The target is the LpxI C-terminal domain-containing protein from a Verrucomicrobiota bacterium.

Target sequence: MLLPATTFLEDLLAGKGLIAGPKPSRREKSDIDLGWDIAQKIAALDIGQTLIVKNGAVLAIEGFDGTNETIRRGGALGRSGTVMIKVAKPNQDMRFDVPVIGPETISVAVEAKIRVIALEADRTLLLEKADVIRAAQTAGISVIGH

Starting minibinder: MLKNPMADRLFEHGKKKILERYPDYTVKTSLSEDGYSETLEAVPPDGKEKIIFSIVADKYKPSTFKIYVEIIN

A model of the two together, with the target as the first chain:
């Protein structure tokens, strides 16, 4: 009998709402909403699951190079104040594919001056969750379960 | 130890939770020959309904892996 992939990792799930850092601004919330729709479509095509947005413009899309390089590319193009979005696939079976971010993800986001990290609530794992929350809080990065 | 650092830390976290929840189970882990998958088997004292917890990491995409949880009679 196959169980959810998160059966022994539920304590690491990103909850809905503000997880760490300050509230996103109205502009940043708009970027989350726009980027969310785009990210889900890209994930459905099996291209990638991470998107970087600023002021309604997509700056980087995850392809082969993975999450961290996407953050670096989008952060470089946006310079600061960018919104990172990472989604699960729209038809994701939670028994197999669960997106994860960890302390290294936060370190890369800090270096790239990412302002907001929006994750799919209840479908994304926060590896070393307490450390992720602490690092995001210290850096002033908003982490949101959407 | 998995060659993918994120997968290794996830595996160790799940192992810790299994050991905490099932302290009387016999736990065994096995690592694949290429180092990119690892499986934990937890067997109760009566030998029924053993738990299988596996992580399979992608060799080339460091943030890509699959997590499996299975109960076998």
């Amino acid at each position: 009998m196959l169980l959810p992939a998160t059966t022994f990792l539920e304590d690491l799930l990103a909850g809905k709402g503000l997880i760490a850092g300050p509230k996103p601004s109205r502009r940043e919330k708009s970027d989350i909403d726009l980027g969310w729709d785009i990210a889900q479509k890209i994930a459905a095509l099996d291209i990638g699951q991470t998107l970087i947005v600023k002021n309604g413009a997509v700056l980087a899309i995850e392809g082969f190079d993975g999450t961290n390089e996407t953050i670096r590319r989008g952060g470089a193009l946006g310079r600061s104040g960018t919104v990172m979005i990472k989604v699960a696939k729209p038809n994701q079976d939670m028994r197999f594919d669960v997106p994860v971010i960890g302390p290294e993800t936060i370190s890369v986001a800090v270096e790239a001056k990412i302002r907001v990290i929006a994750l799919e609530a209840d479908r994304t794992l926060l590896l070393e969750k307490a450390d992720v929350i602490r690092a995001a809080q210290t850096a002033g990065i908003s982490v949101i379960g959407h | 130890m998995l060659k993918n650092p994120m997968a290794d830390r996830l595996f160790e976290h799940g192992k810790k939770k299994i050991l905490e929840r099932y302290p009387d189970y016999t736990v065994k882990t096995s690592l694949s020959e290429d180092g990119y998958s690892e499986t934990l088997e937890a067997v109760p004292p009566d030998g029924k309904e053993k738990i299988i917890f596996s992580i399979v990491a992608d060799k080339y995409k460091p943030s890509t892996f699959k997590i499996y949880v299975e109960i076998i009679n």

All structures and binding changes here are computed predictions, not lab measurements.

Round 1 tries P62->D on the starting design, our first template (the best design so far). The binder's P62 sits in a loop and has no lasting contact with the target. Does the variant gain or lose affinity?

Prediction: It gains affinity and becomes the template. Binder S63, next door, picks up hydrogen bonds to target T67 and K86. Removing the rigid proline may let the loop settle against the target. That apparently outweighs some lost packing elsewhere and the approach of like charges, binder D62 to target E62 and binder K61 to target K89.

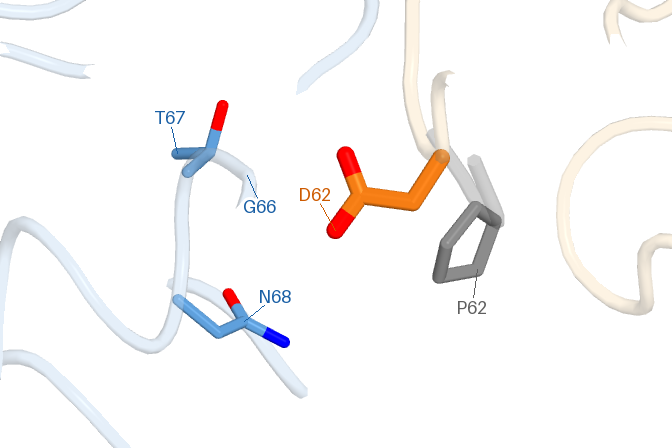
P62->D, with the old side chain in gray, the new one in orange, and target G66, T67 and N68 in blue. Dashes in these pictures mark polar contacts in a single prediction; the discussion ignores those that don't recur across predictions.

Round 2 tries V69->K in the binder's fourth strand. V69 pairs its backbone with target L3 and nestles among L3, A5, T7 and F8. What is the impact on binding strength?

Prediction: Binding strength decreases, so the template keeps V69. Lysine preserves the pairing and adds hydrogen bonds to the backbone of target A5 and T7, but neither it nor binder I67 now packs against A5. A long, charged side chain probably suits this snug, largely nonpolar spot poorly.

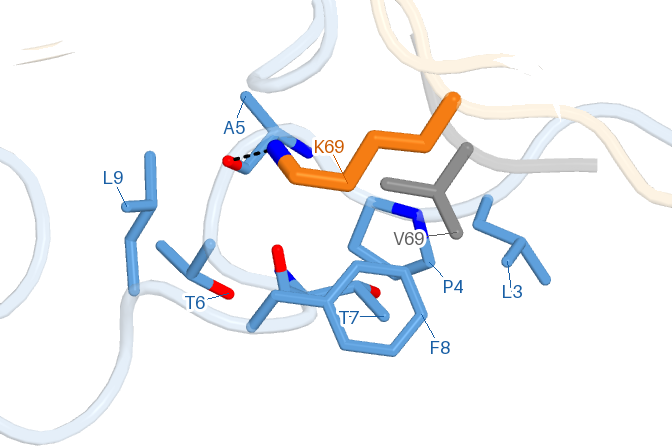
V69->K beside target residues L3 through L9.

Round 3 puts V69->H at the same position, where valine rests against target L3, A5, T7 and F8. Does it improve recognition of the target?

Prediction: No, recognition worsens sharply. Histidine keeps those neighbors and hydrogen bonds to the backbone of target P4 and A5, while binder K17 loses its salt bridge to target D11. A stiff, polar ring may be awkward to bury here, though the contacts do not explain so large a drop.

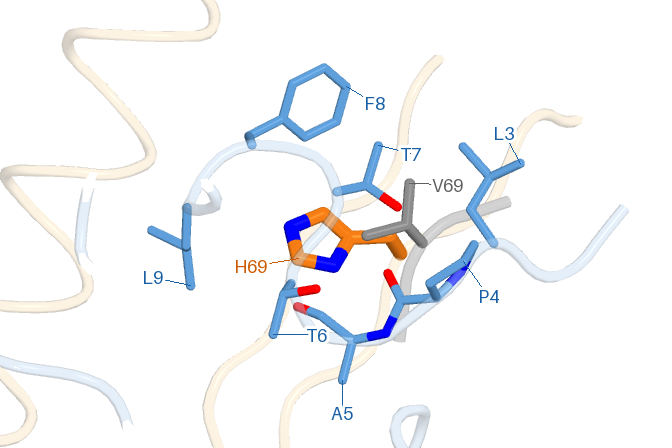
V69->H with the target stretch from L3 to L9.

Round 4 tries V69->I, adding a single carbon to the binder side chain that meets target L3, A5, T7 and F8. How does this rate as a change to binding?

Prediction: Harmful, most likely. Isoleucine touches the same residues as valine, but nearby binder I67 loses contact with target L9. Since the chemistry is nearly identical, shape is the likely problem: even a little extra bulk may nudge the strand out of place.

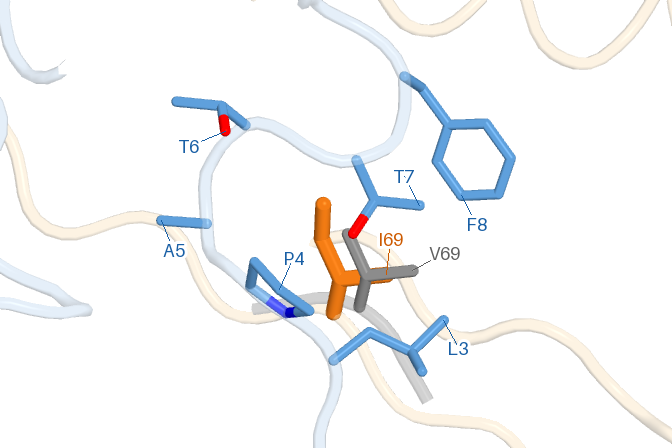
V69->I alongside target residues L3 through F8.

Round 5 moves along the fourth strand to I67->N. The binder's I67 lies against target A5, L9 and V98. Will the edit let the binder engage the target more strongly?

Prediction: No, less strongly. Asparagine stays with target A5 and hydrogen bonds to its backbone, but lets go of L9 and V98. The salt bridge from binder K66 to target D97 also disappears. A polar amide seems a poor substitute for hydrocarbon on this greasy patch.

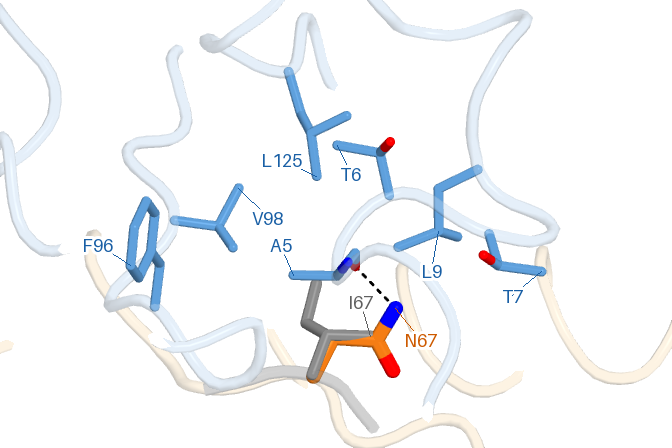
I67->N among target residues including A5, L9, F96 and V98.

Round 6 tests L10->P in the binder's first helix, where leucine meets target L9, L125 and L127. What happens to complex formation?

Prediction: Complex formation is strongly disfavored. Proline still touches target L9 and L127 but misses L125, and binder R9 comes away from target L127. Proline is shorter than leucine and cannot donate a helical backbone hydrogen bond, so it probably both underfills the site and distorts the helix.

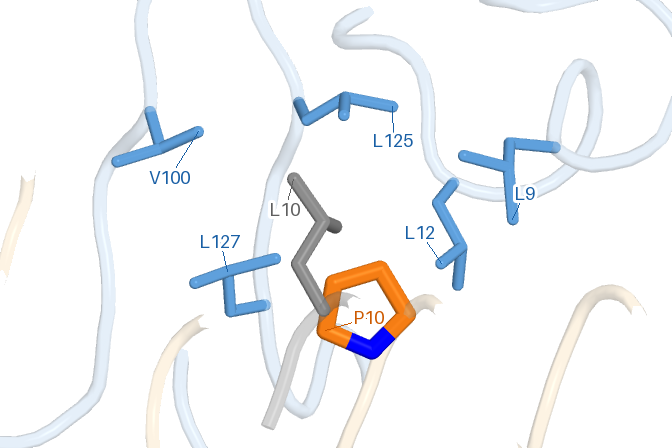
L10->P facing target L9, L12, V100, L125 and L127.

Round 7 tries S63->N. This binder loop serine hydrogen bonds to target T67 and K86, and its backbone pairs with that of target V100. Is affinity gained or lost relative to the template?

Prediction: Neither; affinity is conserved, and the template keeps S63. Asparagine gives up the bonds to target T67 and K86, but leans on T67 and retains the backbone pairing. Serine's particular hydrogen bonds therefore look replaceable, a reason not to credit them alone for the gain in round 1.

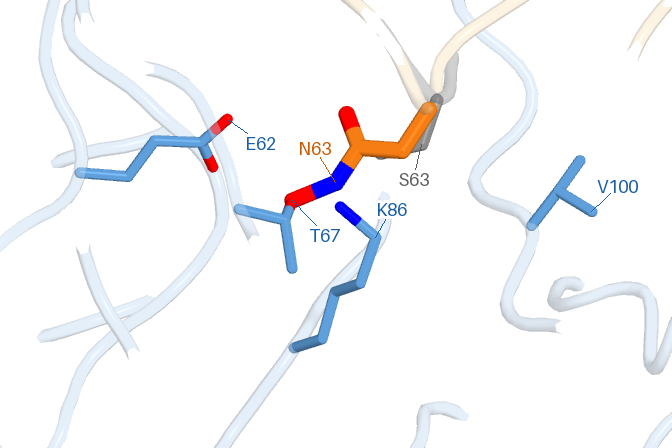
S63->N near target E62, T67, K86 and V100.

Round 8 makes the edit T64->V in the fourth strand. The binder's threonine hydrogen bonds to target Q49 and sits against Q49, D97 and P99. How does binding strength respond?

Prediction: Binding strength decreases. Valine holds no consistent contact with the target, and binder S63 loses its hydrogen bonds to target T67 and K86. Valine has almost the shape of threonine, with a methyl in place of the hydroxyl, which suggests that polarity matters in this part of the interface.

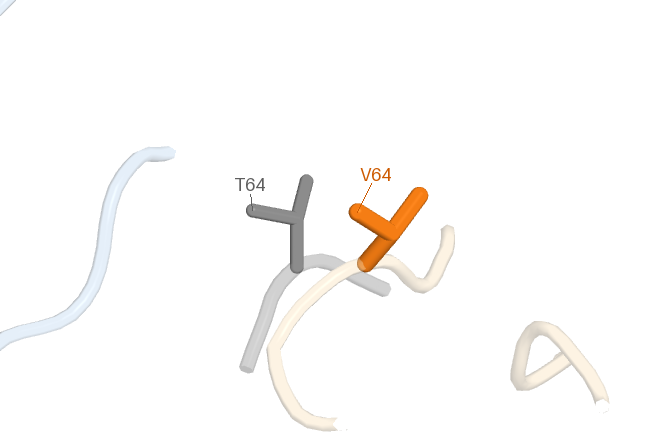
T64->V, with the old binder overlaid on the new pose and no target residue near enough to draw.

Round 9 tries K17->I in the first helix, where the binder's lysine forms a salt bridge with target D11. Does the binder recognize its target better?

Prediction: No; recognition is unaffected, and K17 stays. Isoleucine cannot make the salt bridge and instead rests on target F8. The new hydrophobic contact may roughly repay the lost charge pair.

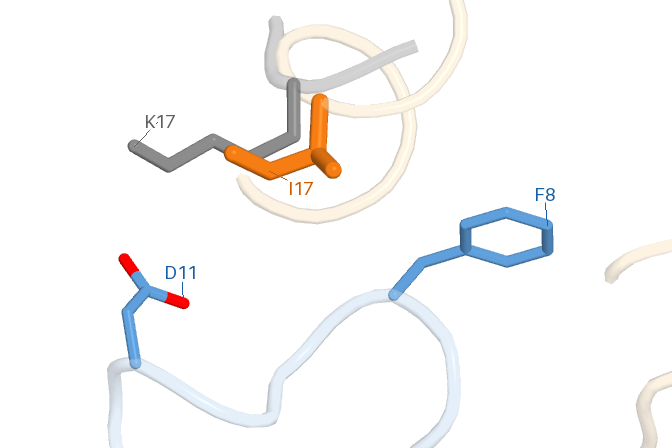
K17->I next to target F8 and D11.

Round 10 turns to the third strand with F53->L. The binder's phenylalanine touches target L9. Is the edit beneficial, harmful or neutral for binding?

Prediction: Harmful, most likely. Leucine makes no lasting target contact, and new contacts from binder H13 to target L9 and from binder K17 to target F8 do not make up the difference. The aromatic ring probably supplies the reach needed from this strand.

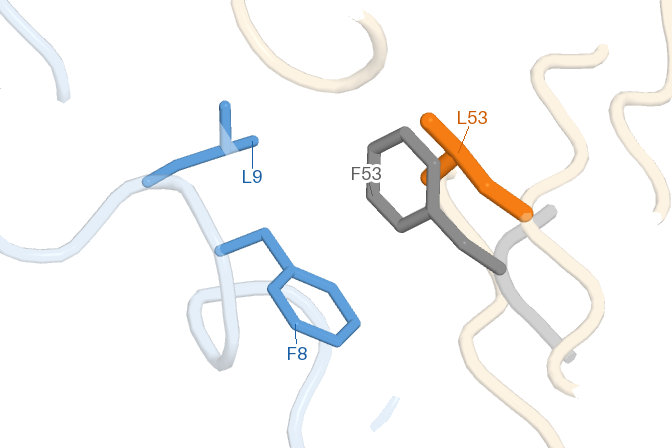
F53->L with target F8 and L9.

Round 11 tries L10->S, replacing the helix leucine that sits among target L9, L125 and L127. Will the binder hold the target more strongly?

Prediction: No, far less strongly. Serine only grazes those leucines, and binder I67 loses target L9 as well. A small, polar side chain probably leaves a gap in the hydrophobic cluster. This suggests that the drop with proline need not have come from backbone distortion alone.

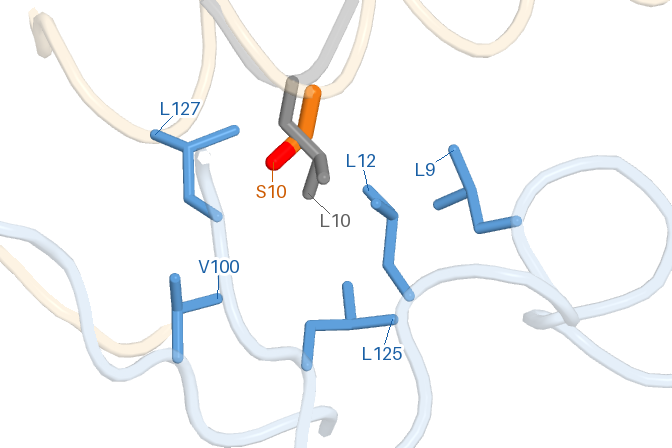
L10->S opposite target L9, L12, V100, L125 and L127.

Round 12 tests Y22->I in a binder loop, where tyrosine leans against target F8. What is the effect on complex formation?

Prediction: Complex formation is essentially unaffected, so the template keeps Y22. Isoleucine has no persistent target contact, but binder R21 now touches target F8 and hydrogen bonds to the backbone of target T7. The neighboring arginine may be covering for the missing ring.

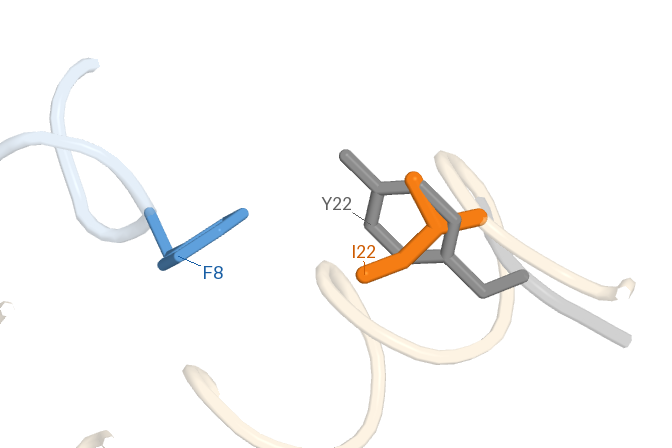
Y22->I beside target F8.

Round 13 tries I67->W at the strand position where isoleucine contacts target A5, L9 and V98. Does this variant gain or lose affinity?

Prediction: It loses a great deal of affinity. Tryptophan keeps those partners, reaches target L125 and pairs its backbone with target F96. Meanwhile, binder L10 loses target L125, and binder K66 loses its salt bridge to target D97. The large ring appears to win its contacts by crowding out its neighbors.

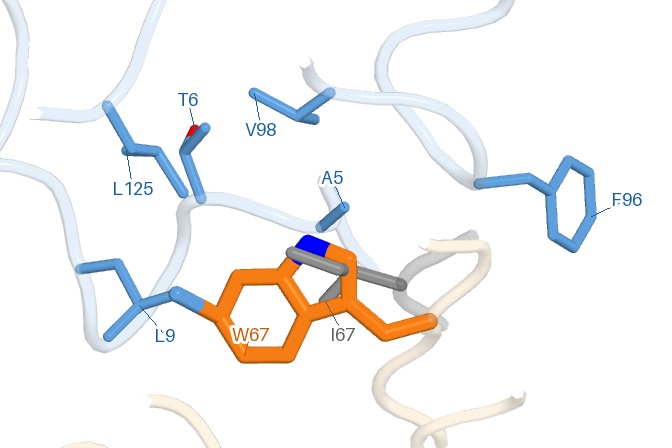
I67->W amid target residues including A5, L9, F96, V98 and L125.

Round 14 places L10->W in the first helix, at the leucine that meets target L9, L125 and L127. What does it do to binding strength?

Prediction: Binding strength falls steeply. The binder cannot be placed reliably on the target, so there are no new contacts to interpret. Tryptophan may simply be too large. Together with proline and serine, it points to a site that needs a hydrophobic side chain of about leucine's size.

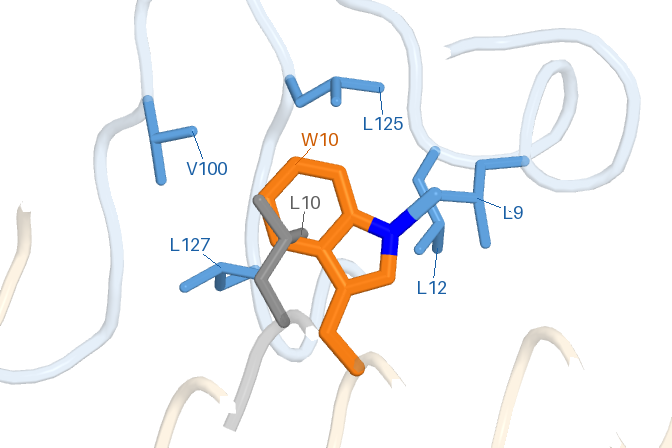
L10->W with target L9, L12, V100, L125 and L127.

Round 15 tries I18->F, farther along the same helix, where isoleucine touches target F8. Does it confer better recognition?

Prediction: No; recognition is about the same, and I18 stays. Phenylalanine also lies against target F8, as binder F53 now does, while the salt bridge from binder K17 to target D11 is lost. There seems to be room for either hydrophobic side chain, with no net reward for the ring.

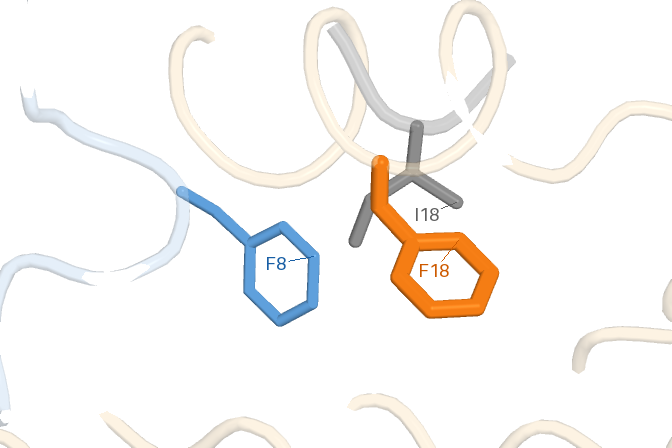
I18->F next to target F8.

Round 16 returns to the fourth strand with V69->W. The template's valine is surrounded by target L3, A5, T7 and F8. How should we rate this edit for binding?

Prediction: Most likely harmful. Tryptophan keeps those contacts, reaches target L9 and hydrogen bonds to the backbone of target A5 and T7, but binder I51 loses target F8. Every replacement tried here is larger than valine, so a tight fit is a plausible explanation. Size cannot be the whole story, since histidine fares worse than tryptophan.

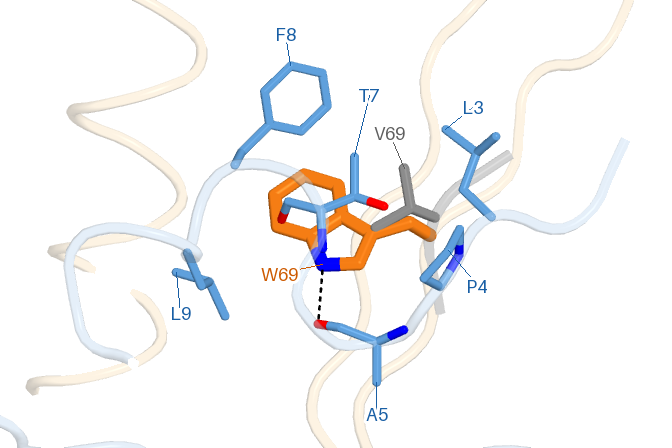
V69->W among target L3, P4, A5, T7, F8 and L9.

Round 17 tries I67->V, trimming a carbon from the binder side chain that touches target A5, L9 and V98. Will the binder engage more strongly?

Prediction: No, about as strongly, and the template keeps I67. Valine loses target L9 but holds A5 and V98, and its backbone pairs with target F96. Set beside asparagine and tryptophan, this suggests that the position tolerates a small trim as long as it stays compact and nonpolar.

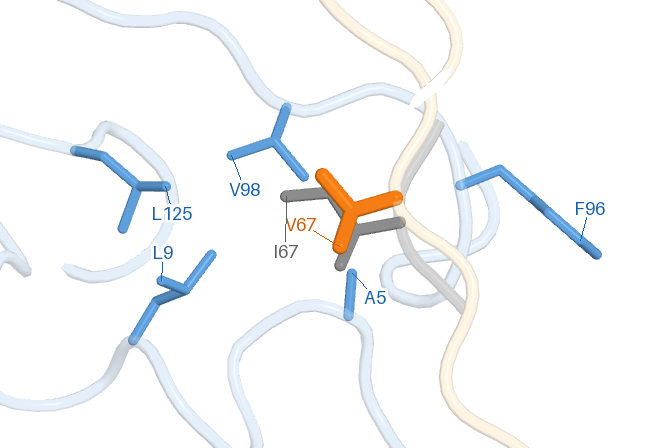
I67->V with target A5, L9, F96, V98 and L125.

Round 18 tests Y60->H in the binder loop that carries D62. The tyrosine rests against target F64. What is the outcome for complex formation?

Prediction: Complex formation is favored, and this variant becomes the template. Histidine keeps the contact with target F64, while binder D62 now touches target T67 and hydrogen bonds to the backbone of target N68. Binder K61 no longer sits near the like charge of target K89, although binder T64 loses its hydrogen bond to target Q49. The smaller ring may let the loop seat more comfortably.

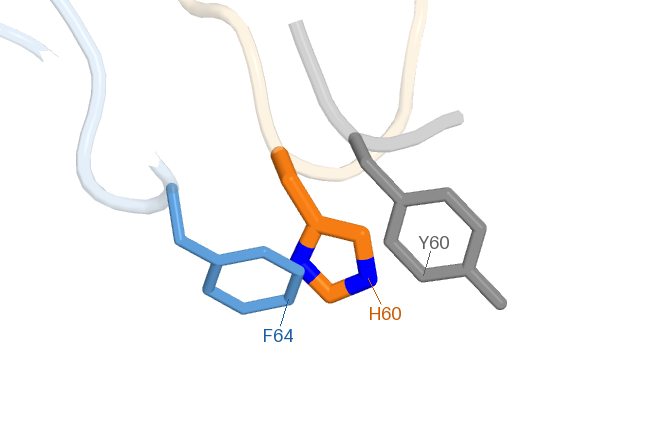
Y60->H beside target F64.

Round 19 tries L2->M near the binder's N terminus, at a loop leucine with no regular target contact. Does the variant gain or lose affinity against the new template?

Prediction: Neither; affinity is conserved, and the edit is not kept. Methionine likewise finds no steady partner, which probably explains why it matters so little. The hydrogen bond from binder T64 to target Q49 returns without a clear benefit.

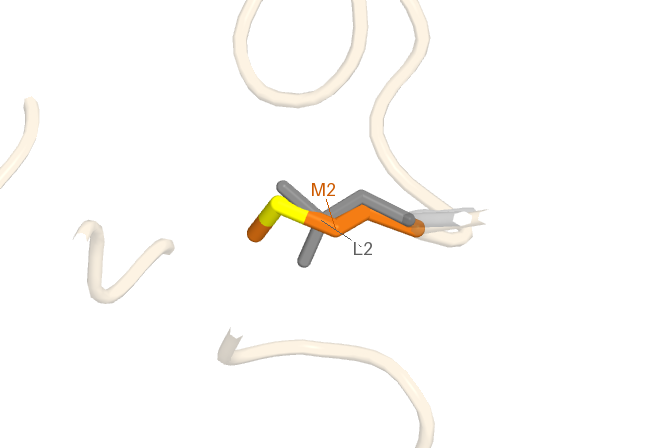
L2->M, with no target residue close enough to show.

The best design overall carries P62->D + Y60->H. It is predicted to bind better than the starting design, and its interface is modeled with confidence.

Final sequence: MLKNPMADRLFEHGKKKILERYPDYTVKTSLSEDGYSETLEAVPPDGKEKIIFSIVADKHKDSTFKIYVEIIN

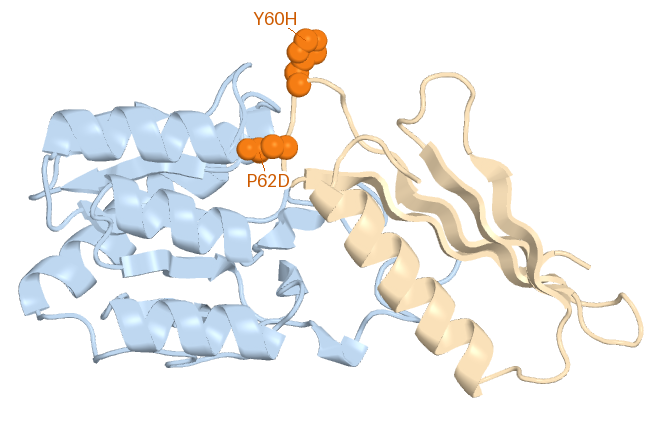
The final complex, with the target in pale blue, the binder in pale orange, and the side chains from P62->D + Y60->H as orange spheres.

So what does this target want? The predictions favor a binder that pairs backbone to backbone with it: binder S63 with target V100, F65 with V98, V69 with L3, and I71 with M1. Around that pairing they favor closely fitted hydrophobic side chains. On the binder, that means leucine at 10 for the target's L9, L125 and L127, isoleucine or valine at 67, valine at 69, and phenylalanine at 53 to reach target L9.

The binder's positions 17, 18 and 22, around target F8 and D11, look more forgiving, as does 63. The predicted gains come from the loop facing target F64, T67 and N68, where histidine is preferred to tyrosine at binder position 60 and aspartate to proline at 62. Just beyond it, binder position 64 does better with polar threonine than with valine.

The predictions argue against proline, serine or tryptophan at binder position 10, a polar or very bulky residue at 67, and larger replacements for valine at 69. At these fitted sites, extra contacts and hydrogen bonds are not expected to make up for a side chain of unsuitable shape or polarity.